# Reading a nanobody interface on Enterococcus pyridoxal kinase

The starting design is a 115-residue nanobody that sits against several loops and helix ends of Enterococcus pyridoxal kinase, an enzyme that phosphorylates vitamin B6. All structures and binding effects described here are computed, not measured.

Target sequence: MERKKEGGRMKKKVLTIGGSDPFAGGGIQTDLKTFENHQQFGLSILTSIVTSNEGQFEIHSLTHELLDQQLLSLDEVILAAIKIGLLTELDHIKQVKGFLEAHPTIPVIFDPVLVMKESNTLRNHALIEGFMTDLAPLATVMTPNLDEAEQLAKQSITNKETLTKAAKKLSQLSGGAVVIKGGSRLAGPDAIDCLAIGEKVTYFQRAKQTNQFENGAGCAFSASLAAQLADEVPLEQAVRQAKEYVYQGLQTGIEVAPNFGSFWHRSSI

Starting design: QLQLVESGGGLVQAGGSMRLSCAASRNIIRYEVGWHRQAPGKQRELVAKIDGTTTKYADSVKGRFTISRDNTKNTVYLQMNSLKVEDTAVYYCAARKNGVEPEYWGQGTQVTVSS

Predicted complex (target, then binder):
């Protein structure tokens, strides 16, 4: 007869804080699906709504008050991990900082999403400063892509050596671990991701893919880490499993709309 | 990098008290912090740890040692009471962010308990 472990085998609650994407090509939609596929109970707090109007993406930030009301609604909820995604307002950064400080014992996975529009260059600099000052010190793991890592580390990344240097620098600055999602942007046949745990570096390489249902893949990676760290999976193992999860979802993606293919990890019922 | 500096060690008579401090170079609110000790010729052992408000102690120190933290000073303390000669060791502070690698270590402070 198998004895149930007291308090140990219930699904855990994992929170994503980020934007809503009507195409589910990222955002809290991708995060919640990822949590479900990892057998976690997903919760969400919305910071913005992304829309597409005549082929252009627009971001509609929620008010300070509406973000506070959502955060307060979760006041008594016991969380096992928190993922931070798209933040587009400086005061949202401060509000999220306060929430993270109220949950000091659980892992925080910070996906430092930067929306790259030329008309917002000054706003991006302010967001970068807020990310590094207020959120990076609270992150257990940061998961920038290559472009985000360049901006956060203030360094060009053109090869494996400069990728490693940036990852170590960001790990030093945050006091936690960093995964730079290098993807297919570096030369050579492999997509390379770099995990820095202080001075320790591990690379994760997989052949670059030509079949691209890529929307949502970055969000799915960081959401997979959050779901696994909620179960105390060792970090290096969690990164390997998150990379495999993303790889499989790229194979089984879906065309959501003409010319918009999205990551999808189809589950069996 | 997180830097940890221990202080407060020294010579004390058996039955006495001593407080060790571990000062961190940055905010430690998210860190699980532990005190370890290594006596001459022995392996390093966990003495006490604190994560948020939750504490854990080695059996050999329960009731005599108290770990605490002051996040506004980025400091973790080890209050050691009813000291015994076998408590003589180098005491190290160690920290992990939310229990996840990397683990950071101080350089240690000597505690010597004389009879």
């Amino acid at each position: 007869m198998e004895r149930k472990k007291e308090g140990g085998r219930m699904k855990k609650k994992v929170l994503t804080i980020g934007g809503s994407d009507p195409f589910a090509g990222g955002g809290i939609q991708t995060d919640l699906k990822t949590f479900e596929n990892h057998q976690q109970f997903g919760l969400s707090i919305l910071t913005s709504i992304v829309t597409s109007n005549e082929g252009q993406f627009e971001i509609h930030s929620l008010t300070h008050e509406l973000l506070d009301q959502q955060l307060l609604s979760l006041d008594e909820v016991i969380l096992a991990a928190i993922k931070i995604g798209l933040l587009t307002e400086l005061d949202h950064i401060k509000q999220v900082k306060g929430f993270l400080e109220a949950h000091p014992t659980i892992p925080v996975i910070f996906d430092p999403v930067l929306v790259m529009k030329e008309s917002n260059t000054l706003r991006n600099h302010a967001l970068i400063e807020g990310f590094m000052t207020d959120l990076a010190p609270l992150a257990t793991v940061m998961t920038p892509n290559l472009d985000e890592a360049e901006q956060l580390a203030k360094q060009s990344i053109t090869n494996k050596e400069t990728l490693t240097k940036a990852a170590k620098k960001l790990s030093q600055l945050s006091g936690g671990a960093v995964v730079i999602k290098g993807g297919s942007r570096l030369a050579g046949p492999d997509a390379i991701d770099c995990l820095a745990i202080g001075e320790k570096v591990t690379y994760f390489q997989r052949a670059k893919q030509t079949n691209q249902f890529e929307n949502g893949a970055g969000c799915a990676f960081s959401a997979s880490l959050a779901a696994q760290l909620a179960d105390e999976v060792p970090l290096e193992q969690a990164v390997r499993q998150a990379k495999e999860y993303v790889y499989q979802g790229l194979q089984t993606g879906i065309e959501v709309a003409p010319n918009f293919g999205s990551f999808w990890h189809r589950s069996s019922i | 990098q997180l830097q940890l500096v221990e202080s407060g060690g020294g010579l004390v008579q058996a039955g006495g008290s001593m407080r060790l401090s571990c000062a961190a170079s940055r905010n430690i609110i998210r860190y699980e912090v532990g005190w370890h000790r290594q006596a001459p010729g022995k392996q390093r052992e966990l003495v006490a740890k604190i994560d948020g408000t939750t504490t854990k102690y080695a059996d050999s120190v329960k009731g005599r040692f108290t770990i605490s933290r002051d996040n506004t000073k980025n400091t973790v303390y080890l209050q050691m009471n009813s000291l015994k000669v076998e408590d003589t060791a180098v005491y190290y502070c160690a920290a992990r962010k939310n229990g996840v690698e990397p683990e950071y270590w101080g350089q240690g402070t000597q505690v010597t308990v004389s009879s």

Residues are numbered sequentially along each chain, not by an antibody scheme. In the binder's CDR1, Arg26, Arg30 and Tyr31 form hydrogen bonds to the target's backbone. In CDR2, Asp51 rests against target Thr105. CDR3 adds hydrogen bonds through Lys97 and Asn98, while Val100, Glu101 and Pro102 lie across target Thr140, Ile197 and Leu235.

Each variant is built from and compared with the parent sequence, meaning the best design so far. Mutations always refer to the binder.

## CDR1 and CDR3 along the target's backbone

How does Arg26Gly rank against the parent sequence?

Prediction: The parent binds far more strongly. Binder Arg26 hydrogen-bonds to the backbone of target Gln172, Leu173 and Ser174, at the end of a helix. The exposed carbonyl oxygens at such a site suit a positive hydrogen-bond donor. The variant has no reliable placement on the target, plausibly because glycine removes this anchor.

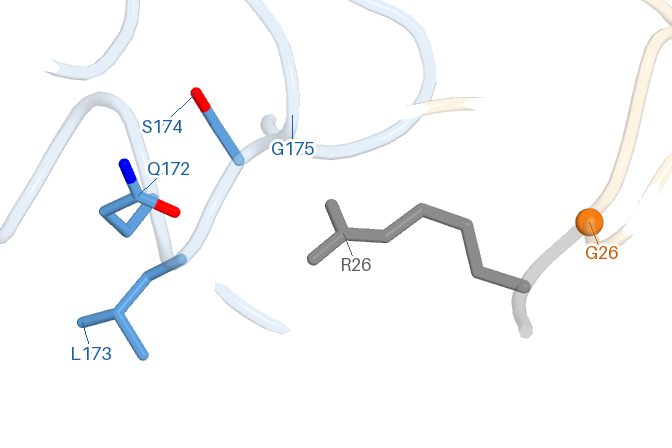
Arg26Gly near target Gln172, Leu173 and Ser174, with the old side chain in gray, the new residue in orange and the target's residues in blue. These views use one predicted model apiece and draw its polar contacts as dashes; a bond that most other predictions lack is treated as absent in the text.

Does binding get better or worse with Val100Leu?

Prediction: Worse, most likely. Binder Val100 sits against target Thr140 and Leu235. Leucine keeps the nonpolar character but is longer and branches farther from the backbone. It may fit poorly in this parent, although the modelled complex is too uncertain to show why.

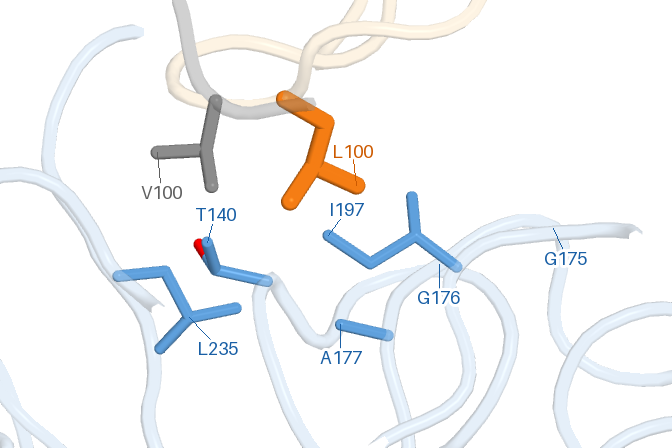
Val100Leu beside target Thr140, Ile197 and Leu235.

Does Arg30Met leave binding intact?

Prediction: No, it impairs binding severely. Binder Arg30 hydrogen-bonds to the backbone of target Leu100, His103, Ile106 and Leu138, and lies against Pro104 and Leu138. With methionine, no dependable binding arrangement emerges. Its side chain is long and flexible but cannot donate hydrogen bonds, which suggests that filling the space is not enough.

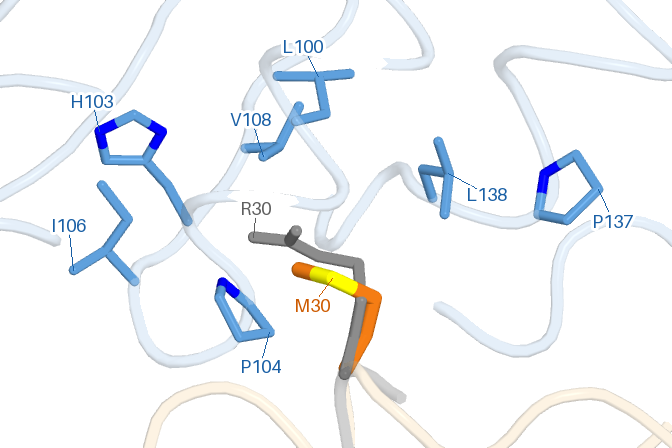
Arg30Met, overlaid on the parent's pose, among target Leu100, His103, Ile106 and Leu138.

Is Asn98Asp a better binder, a worse binder or an equivalent one?

Prediction: A much worse binder. Binder Asn98 hydrogen-bonds to target Thr140 and the backbone of Pro104 and Ile106, while touching Ile106 and Pro107. The variant's position is unresolved. Aspartate has nearly the same shape as asparagine, so the likely problem is a negative charge among carbonyl oxygens and nonpolar groups.

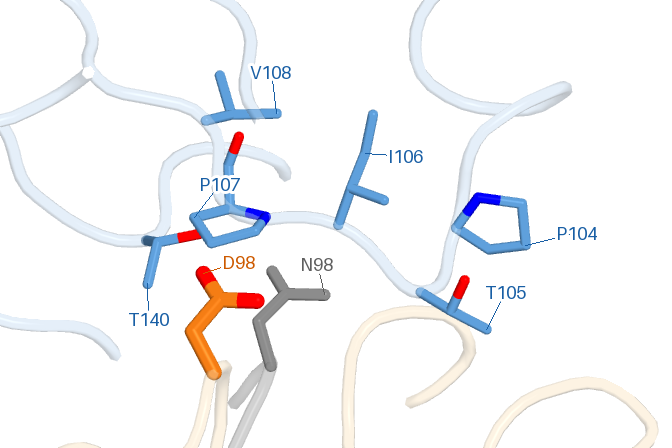
Asn98Asp, overlaid on the parent's pose, near target Pro104, Ile106, Pro107 and Thr140.

## The target loops around Pro104 and Thr140

What does Ile29Phe/Arg30Leu/Lys97Asn do to binding?

Prediction: It greatly impairs binding. In the parent, binder Ile29 touches target Pro104, and binder Lys97 hydrogen-bonds to the backbone of target Pro137, Ala139 and Ser174. The variant, which cannot be placed with confidence, enlarges position 29, removes the donor at 30 and puts a short, neutral side chain at 97. Lost hydrogen bonds are a reasonable explanation, but no single mutation can be blamed.

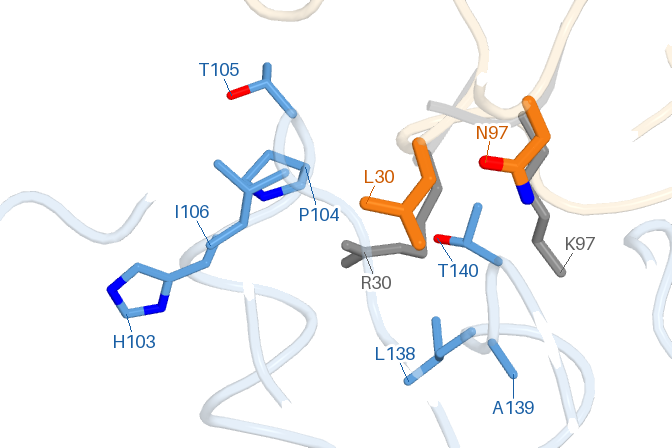
Arg30Leu and Lys97Asn, overlaid on the parent's pose, near target Pro104, Leu138 and Ala139.

What happens when the binder carries Thr53Ile/Lys97Leu/Asn98Pro?

Prediction: Binding probably deteriorates sharply. Binder Thr53 has no lasting contact with the target, whereas Lys97 and Asn98 both bond to its backbone. Leucine and proline side chains cannot make those bonds, and proline may also reshape CDR3. No clear complex emerges, and the individual effects cannot be separated.

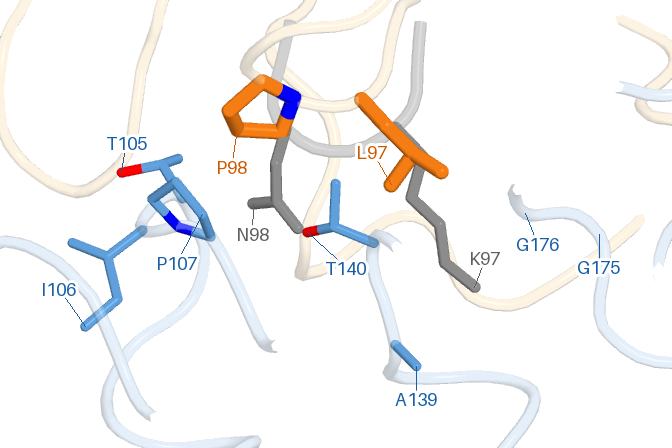
Lys97Leu and Asn98Pro near target Ile106, Pro107, Ala139 and Thr140.

Which binds more strongly, Arg30Asn/Asn98Val/Pro102Leu or the parent sequence?

Prediction: The variant appears far stronger, and it becomes the parent sequence. Binder Asn30 keeps arginine's contact with target Pro104 and Leu138, but its hydrogen bonds go to the backbone of Pro137 and Leu138. Binder Val98 gives up asparagine's side-chain bonds, nestles against target Thr105, Ile106 and Pro107, and bonds to Thr140 through its own backbone. Binder Leu102 meets target Ile197, as proline does.

Some contacts disappear: binder Tyr31 loses its bond to target Gly175, binder Lys97 its packing against target Ala139, and binder Val100 its contact with target Leu235. A compact donor at 30 and better nonpolar fits at 98 and 102 may outweigh these losses, but the gain belongs to the combination.

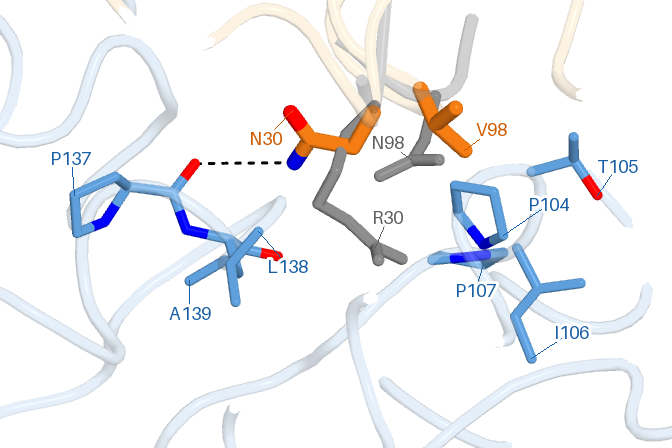
Arg30Asn and Asn98Val beside target Pro104 to Pro107 and Pro137 to Ala139.

Is binding better or worse with Lys97Thr?

Prediction: Much worse, most likely. Binder Lys97 still reaches the backbone of target Pro137, Ala139 and Ser174, and lies along Gly175 and Gly176. Its charged tip suits a cluster of carbonyl oxygens. Threonine is neutral and presumably too short to reach them, and the variant finds no convincing position on the target.

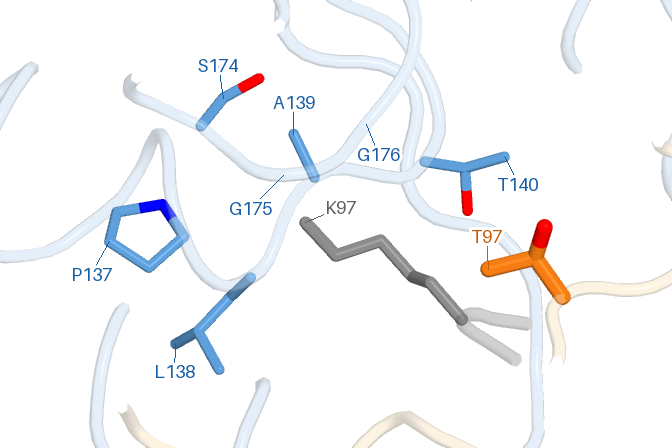
Lys97Thr, overlaid on the parent's pose, near target Pro137, Ala139 and Ser174.

Does Val98Tyr leave binding intact?

Prediction: No, it weakens binding greatly. Like valine, binder Tyr98 contacts target Thr105, Ile106 and Pro107, but it trades the bond to Thr140 for one to the backbone of Thr105. Binder Asn30 parts from target Pro104 and binder Asp51 from target Thr105, while binder Leu102 picks up target Gly198. The large ring seems to shift the surrounding interface, costing more than its new hydrogen bond returns.

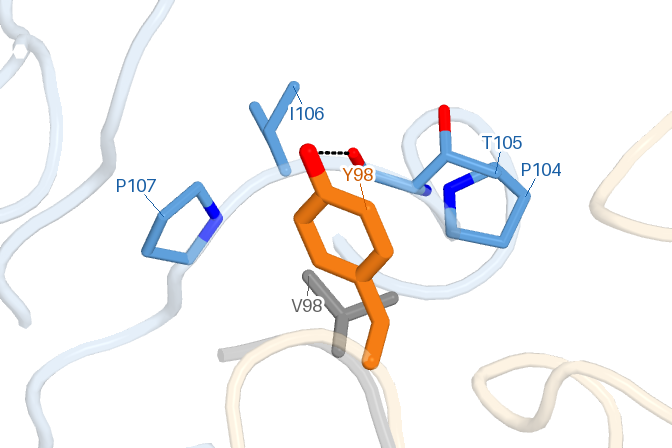
Val98Tyr beside target Pro104, Thr105, Ile106 and Pro107.

## Binder tyrosines near target Gly175

How would you rate Tyr31Thr: better, worse or equivalent?

Prediction: A far worse binder. In this parent, binder Tyr31 only grazes target Gly175, and threonine makes no persistent contact. The effects spread, however: binder Arg26 loses its bond to target Ser174, and binder Asn30 its contact with target Pro104. New contacts from binder Val100 and Leu102 to target Ile197 and Gly176, respectively, do not compensate. The ring may help hold CDR1 in shape.

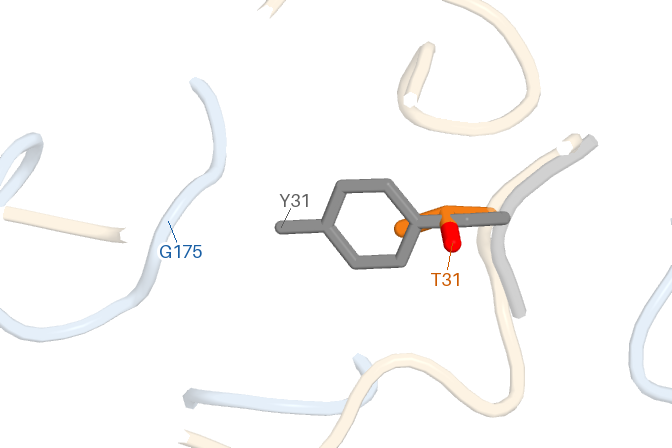
Tyr31Thr near target Gly175.

What does Tyr104His do to binding?

Prediction: It enhances binding, and the mutation joins the parent sequence. Binder Tyr104 brushes target Gly175, while the smaller histidine has no consistent contact with the target. The contacts do not explain this gain.

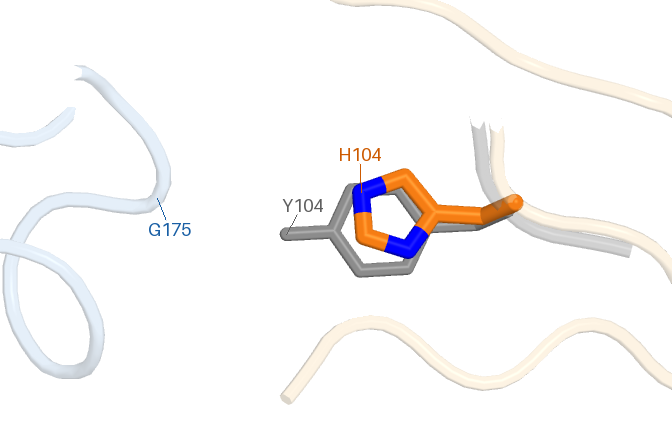
Tyr104His near target Gly175.

## The backbone-binding core and its nonpolar flank

What happens when the binder carries Glu101Arg?

Prediction: Binding probably deteriorates a great deal. Binder Glu101 only skims target Ile197, Pro234 and Leu235. Arginine settles against target Pro234, while binder Lys97 and Leu102 gain contact with target Gly176 and Ile197, respectively. These added contacts do not account for the loss. The charge reversal or the extra bulk could be responsible.

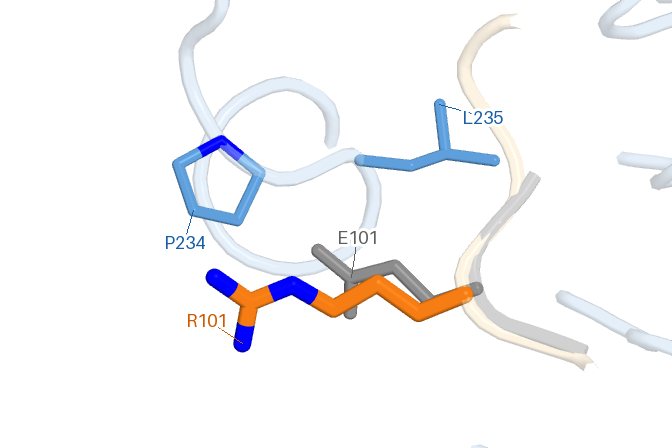
Glu101Arg beside target Pro234 and Leu235.

How does Asn30Asp rank against the parent sequence?

Prediction: The parent binds much more strongly. Binder Asn30 hydrogen-bonds to the backbone of target Pro137 and Leu138. Aspartate replaces the amide's donor with a negatively charged oxygen, and no trustworthy complex results. Repulsion from the target's carbonyls is a likely cause. Together with Arg30Met, this points to a need for a donor here.

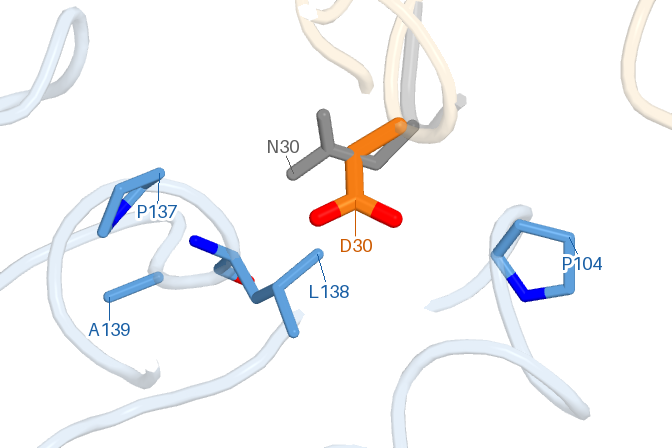
Asn30Asp, overlaid on the parent's pose, near target Pro104, Pro137 and Leu138.

Can you tell whether Asp51Leu/Thr53Ile/Lys97Leu makes binding better or worse?

Prediction: Far worse, most likely. In the parent, binder Asp51 touches target Thr105, binder Thr53 has no regular partner, and binder Lys97 keeps its bonds to the target's backbone. With all three made nonpolar, the binder's placement becomes uncertain. Losing lysine could be enough, judging by Lys97Thr, but the CDR2 mutations may contribute.

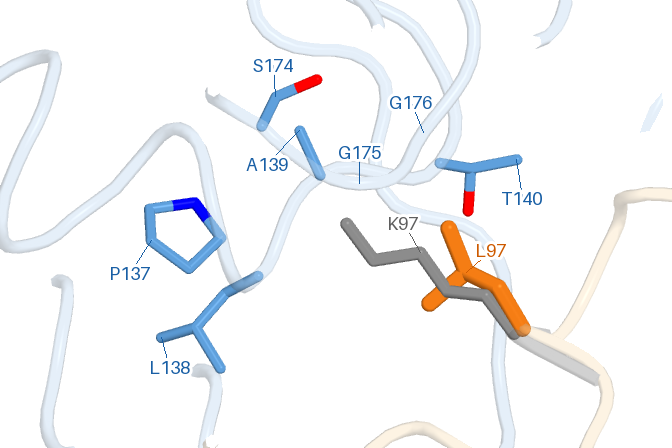
Lys97Leu, overlaid on the parent's pose, near target Pro137, Ala139 and Ser174.

Does Val100Leu, made in the current parent, leave binding intact?

Prediction: Yes, and it improves binding, so the mutation is kept. Here binder Val100 rests only on target Thr140. Leucine retains that contact and extends to target Gly176, Ala177 and Leu235, while binder Leu102 gains contact with target Ile197. The same mutation is unfavorable in the starting design, where valine already reaches target Leu235. The intervening mutations may have left room for a longer side chain.

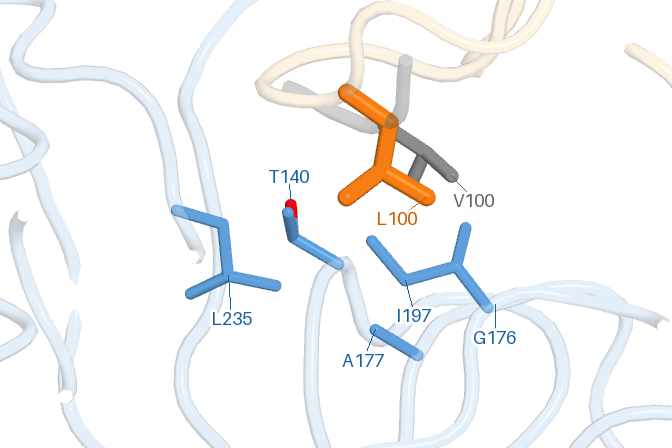
Val100Leu among target Thr140, Gly176, Ala177, Ile197 and Leu235.

## The whole interface

The best design overall carries Arg30Asn/Asn98Val/Val100Leu/Pro102Leu/Tyr104His. It is predicted to bind far better than the starting design, and its interface is modelled with confidence.

Final design: QLQLVESGGGLVQAGGSMRLSCAASRNIINYEVGWHRQAPGKQRELVAKIDGTTTKYADSVKGRFTISRDNTKNTVYLQMNSLKVEDTAVYYCAARKVGLELEHWGQGTQVTVSS

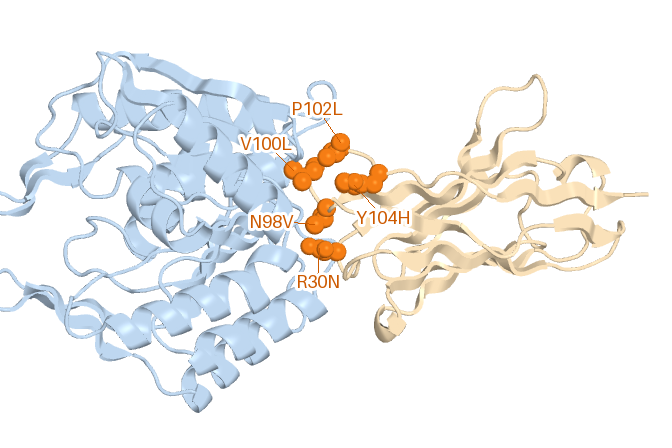
The final complex, with the target in pale blue, the binder in pale orange and the side chains that differ from the start as orange spheres.

The predictions favor a binder that offers hydrogen-bond donors to this target's exposed backbone. Binder Arg26 serves the helix end at target Gln172 and Ser174, binder Asn30 meets target Pro137 and Leu138, and the binder's long, positive Lys97 bridges target Pro137, Ala139 and Ser174. Tyrosine is favored over threonine at binder position 31, where it again bonds to target Gly175 in the final design.

Around these donors, the predictions favor aliphatic side chains sized to their sites: a compact valine at 98 against target Thr105 to Pro107, and leucine at 100 toward target Ala177 and Leu235, provided the other retained mutations are present. Leucine at 102, against target Ile197, is supported only as part of a combination, and histidine at 104 helps for reasons the contacts do not reveal. The changes to avoid, on these predictions, are removing the donors at binder positions 26, 30 or 97, placing aspartate at 30 or 98, putting a bulky ring at 98, and introducing arginine at 101.